Interviewer: The target is a haloacid dehalogenase-like hydrolase from Bacillota: MKDIKIIFFDIDGTLIAMDQDTISEKTLEALKRLQEKGVKLCLATGRGPMLVPHFEGVEFDAFLTYNGSYCYDHSGTLYSNCIPLKDIERIIKNADKMGKPVALATKDRMAANGKDQDLIDYYAFGNAEVDVAEDFEDIKKKKFIKC

The starting minibinder is: MKEYYLEKFDSEEEGRKAAKKFFDSLSPDGVSALAILEEGDEVGLGRIYEGYLISFNPKKKRIRVIALDDEDTEEEFQKILKELRKKLKEALNQ

How does it sit?

Designer: The binder's second strand, L34 to E39, pairs with the target's backbone from D3 to F8. Binder V31, A33 and I48 gather around target F9, while binder L68 rests on a helix bordered by salt bridges. These structures and every effect on binding come from prediction, not laboratory measurement.

Interviewer: Is predicted binding better after D29N with R64W?

Designer: No, it's worse. Loop residue 29 gives up hydrogen bonds to target S24 and T27, and strand residue 64 loses its salt bridge to target D3. Neither replacement finds a steady partner, and either could be responsible.

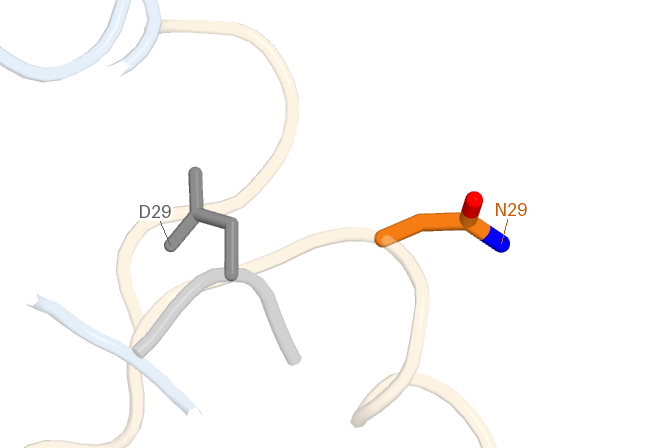
D29N, with the old binder overlaid on the new pose and no target residue near enough to draw; close-ups show old side chains gray, new ones orange and target residues blue. Here and below, any dashes link polar atoms that lie close in one sampled model; the text counts only contacts that most of the models share.

Interviewer: Would L68Y outcompete the running best?

Designer: No, it is predicted to lose. The loop leucine lies against target A30, R33 and L34, whereas tyrosine keeps only R33. The larger, flat ring may suit this helix surface less well.

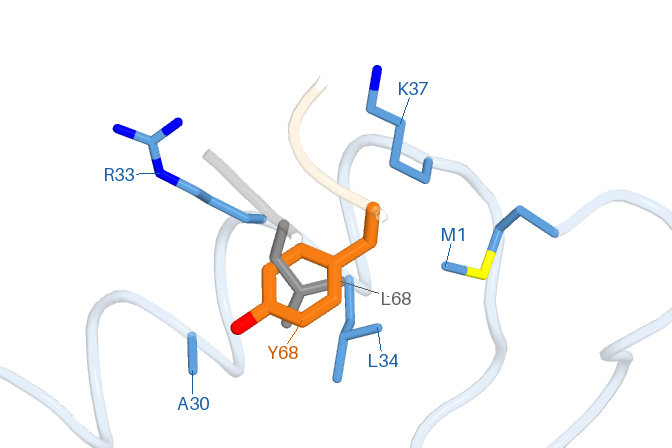
L68Y with target M1, A30, R33, L34 and K37.

Interviewer: What verdict would you give L34I with E38D?

Designer: Favourable; predicted binding goes up, and both strand mutations carry forward. Isoleucine keeps the backbone bond to target F8 and adds packing against it, as does binder L37. Residue 38 shifts its packing from target I4 to D3, still acid beside acid. Isoleucine's liking for strands may help, but credit can't be separated.

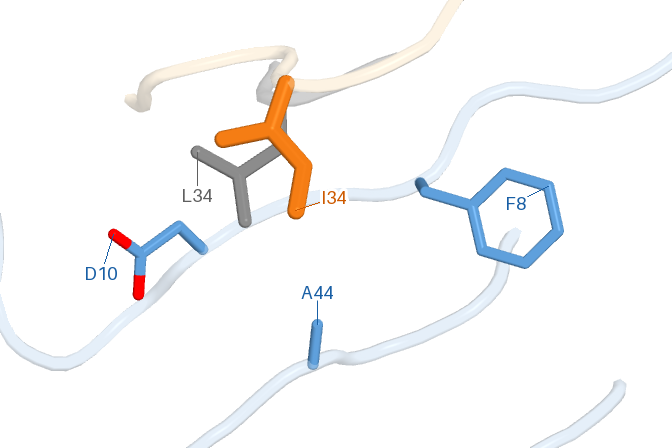
L34I with target F8, D10 and A44.

Interviewer: Does A33P improve predicted binding?

Designer: No, it's worse. The loop alanine sits against target F9, but proline only grazes T14, and binder S32 loses its backbone bond to target D10. Proline's restricted backbone probably reshapes the loop.

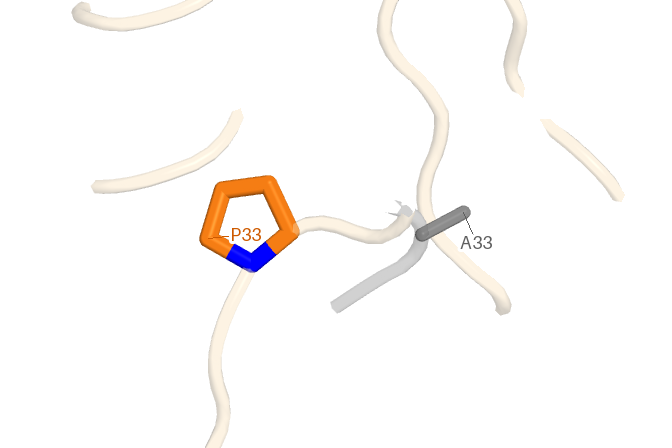
A33P, with the old binder overlaid on the new pose and no target residue near enough to draw.

Interviewer: Would L53P beat the running best?

Designer: No, it is expected to lose heavily. This strand residue trades target I7 for I4, and the binder loses its hold on target M1 through residues 1 and 3. Proline lacks the backbone hydrogen that strand pairing uses, so it may distort the binder's sheet.

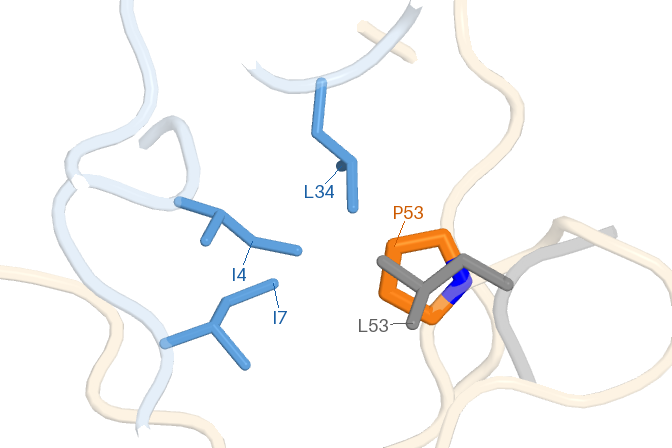
L53P with target I4, I7 and L34.

Interviewer: What's the verdict on L37Y with L68Y?

Designer: Very unfavourable; predicted binding falls sharply. Binder L37 makes backbone bonds with target K5 and I6 and packs against I6 and F8, while tyrosine merely brushes D3 to K5. Binder Y68 keeps the leucine's helix contacts this time, so I suspect the disrupted strand pairing, though L37Y isn't isolated.

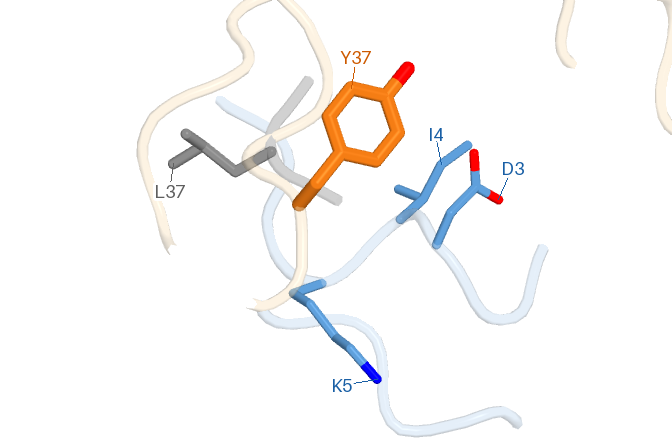
L37Y near target D3, I4 and K5, with the old binder overlaid on the new pose.

Interviewer: Is predicted binding better after A33P with R64K?

Designer: No, it's far worse. Proline reaches target I7 as well as F9, and lysine preserves the salt bridge to target D3. Binder S32 loses its bond to target D10 and binder L37 leaves target F8, but the contacts hardly explain so large a drop.

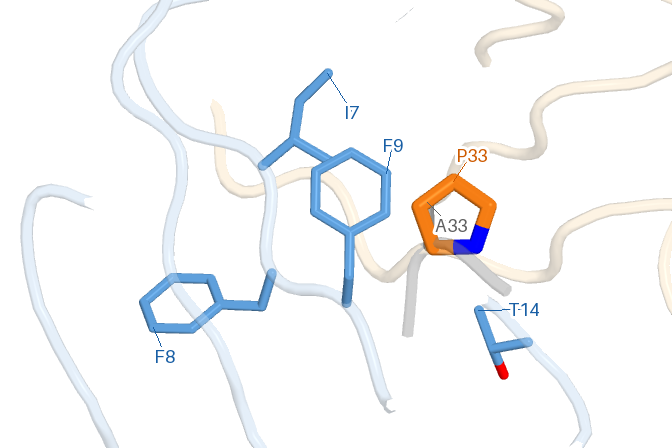
A33P with target I7, F8, F9 and T14.

Interviewer: Would E50W outcompete the running best?

Designer: No, it is predicted to lose. The loop glutamate forms a salt bridge with target K26, while tryptophan only skims K26 and A30. Binder I48 also loses target T27, so the bulky ring may be unsettling nearby packing.

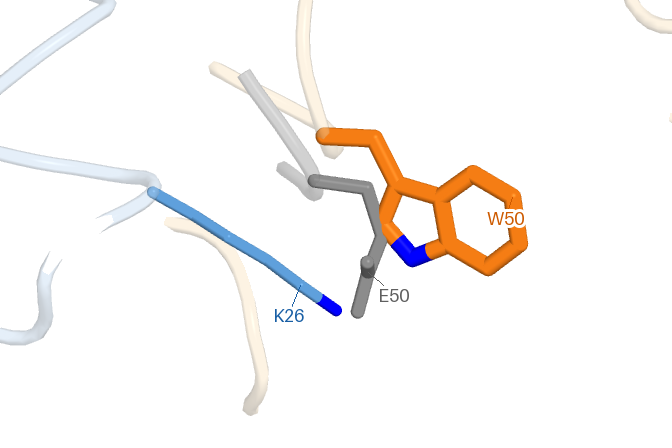
E50W with target K26.

Interviewer: How do you judge E3D with I34H?

Designer: Unfavourable; computed binding goes down. The shorter acid in the first strand loses its hydrogen bond to target M1's backbone. Histidine gains a hydrogen bond to target D10 but stops packing against F8. That may be a poor trade, although either mutation could be the cause.

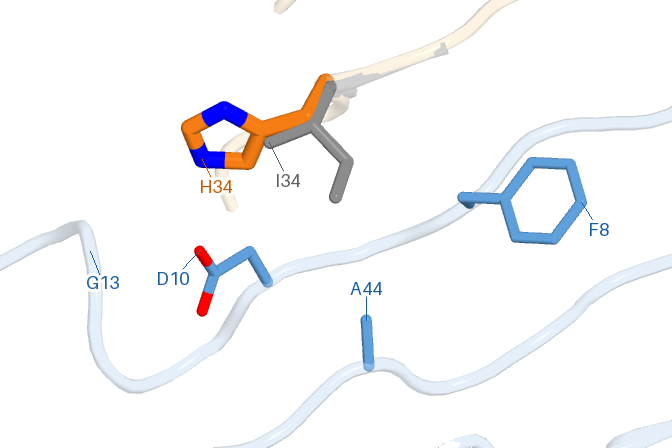
I34H with target F8, D10, G13 and A44.

Interviewer: Does D38M improve predicted binding?

Designer: It does, and it joins the running best. The strand aspartate sits close to target D3, negative against negative. Methionine makes only faint contact with D3 and K5, so the gain probably comes from relieving repulsion.

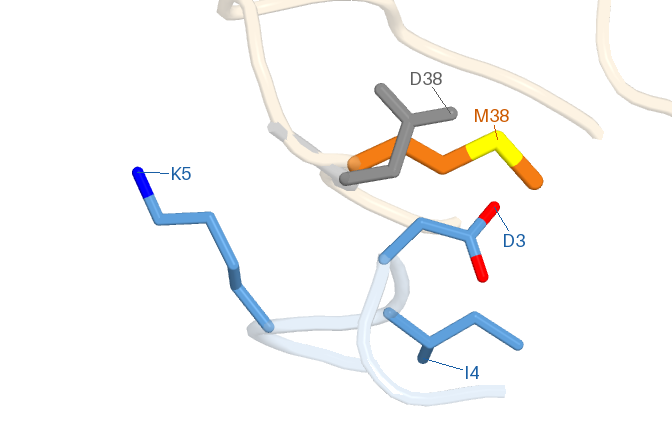
D38M with target D3, I4 and K5.

Interviewer: Would E50R with S55T beat the running best?

Designer: Plausibly not; they are predicted to be about evenly matched, so neither mutation is kept. Arginine loses the salt bridge to target K26 and finds no steady partner. Strand residue 55 just grazes target I4 either way. That bridge seems dispensable, unless threonine compensates.

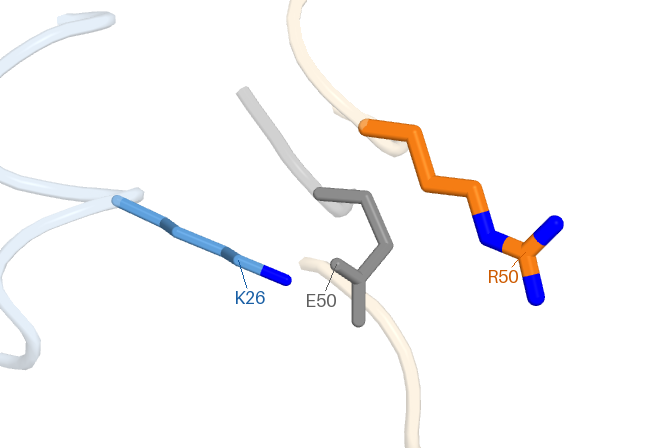
E50R with target K26.

Interviewer: What's the verdict on A33P now that M38 is present?

Designer: Unfavourable; predicted binding drops. Proline leaves target F9 for T14 and the pose shifts. The backbone bond to target F8 passes from binder I34 to I36, suggesting that the strand slips out of register.

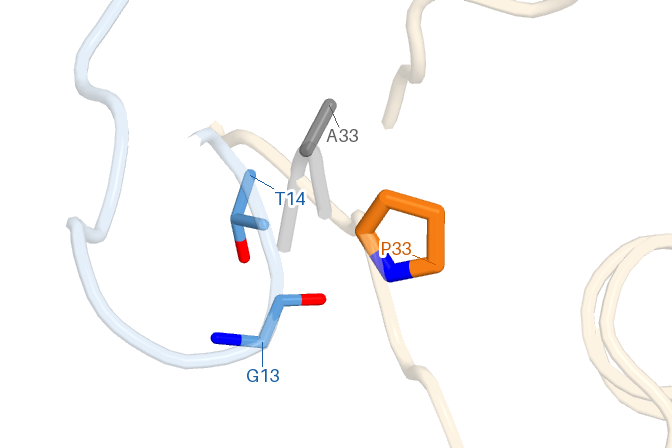
A33P near target G13 and T14, with the old binder overlaid on the new pose.

Interviewer: Is predicted binding better after S32E with A33P?

Designer: Better, yes, and both carry forward. Glutamate gives up serine's backbone bond to target D10 and only brushes T14. Yet proline now rests on target I7 and F9, and binder I34 gains F9. Since proline alone loses on this same background, glutamate changes its effect, perhaps by altering the loop's shape. The contacts don't show how.

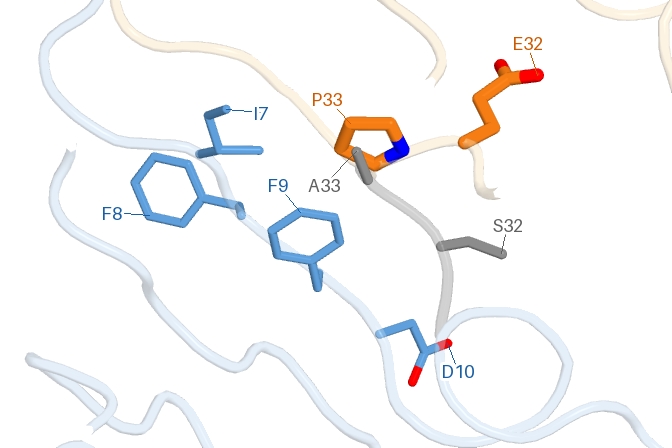
S32E and A33P with target I7, F8, F9 and D10.

Interviewer: Would P33S outcompete the running best?

Designer: No, it is expected to lose by a wide margin. Serine keeps target F9 but loses I7, and binder I34 lets go of F9. A small, polar, more flexible residue probably holds this hydrophobic patch poorly.

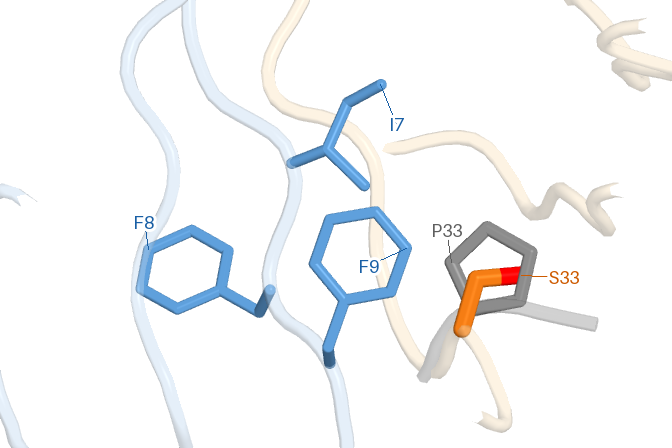
P33S with target I7, F8 and F9.

Interviewer: What verdict would you give P33F?

Designer: Unfavourable; predicted binding goes down. Phenylalanine retains target I7 and F9, though binder V31 loses target T14. Beside E32, proline's shape or rigidity seems to matter beyond its hydrophobicity.

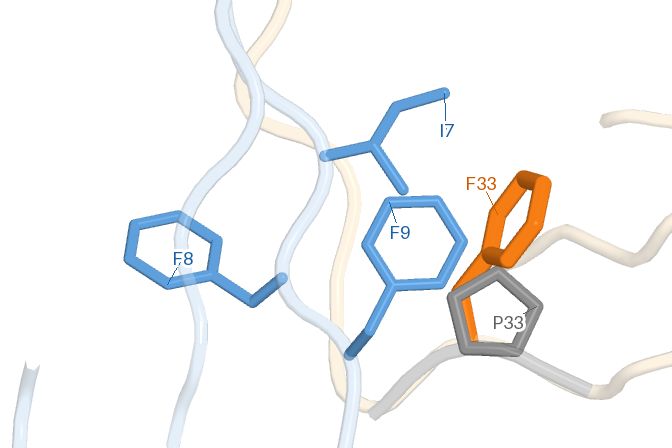
P33F with target I7, F8 and F9.

Interviewer: Which design is best overall?

Designer: The candidate carrying S32E, A33P, L34I and E38M relative to the start. Its predicted binding is far better, and its interface is confidently modelled: MKEYYLEKFDSEEEGRKAAKKFFDSLSPDGVEPIAILMEGDEVGLGRIYEGYLISFNPKKKRIRVIALDDEDTEEEFQKILKELRKKLKEALNQ

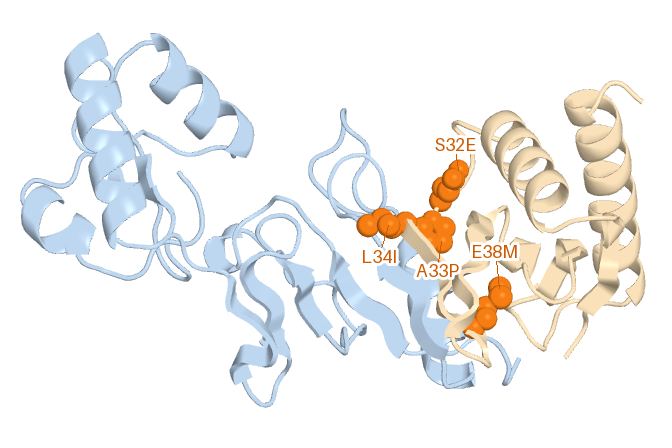
The final complex, with the target pale blue, the binder pale orange and side chains that differ from the start as orange spheres.

Interviewer: What does this target want from a binder?

Designer: The predictions favor a paired strand, with binder I34, A35, L37 and E39 bonding to the target's backbone from D3 to F8. They favor aliphatic side chains at binder 31, 34, 36, 37 and 48 over the target's hydrophobic strand, and leucine at 68 against its helix. Proline suits binder 33, but among these candidates only alongside E32.

Around the edge, binder R64 pairs with target D3, and binder E50, D69 and D70 with target K26, R33 and K37, though the K26 bridge may be optional. Binder 38 does better uncharged, as methionine, than as aspartate. The predictions discourage proline at strand position 53, tryptophan at 50, tyrosine at 68 and probably 37, and serine or phenylalanine in place of P33.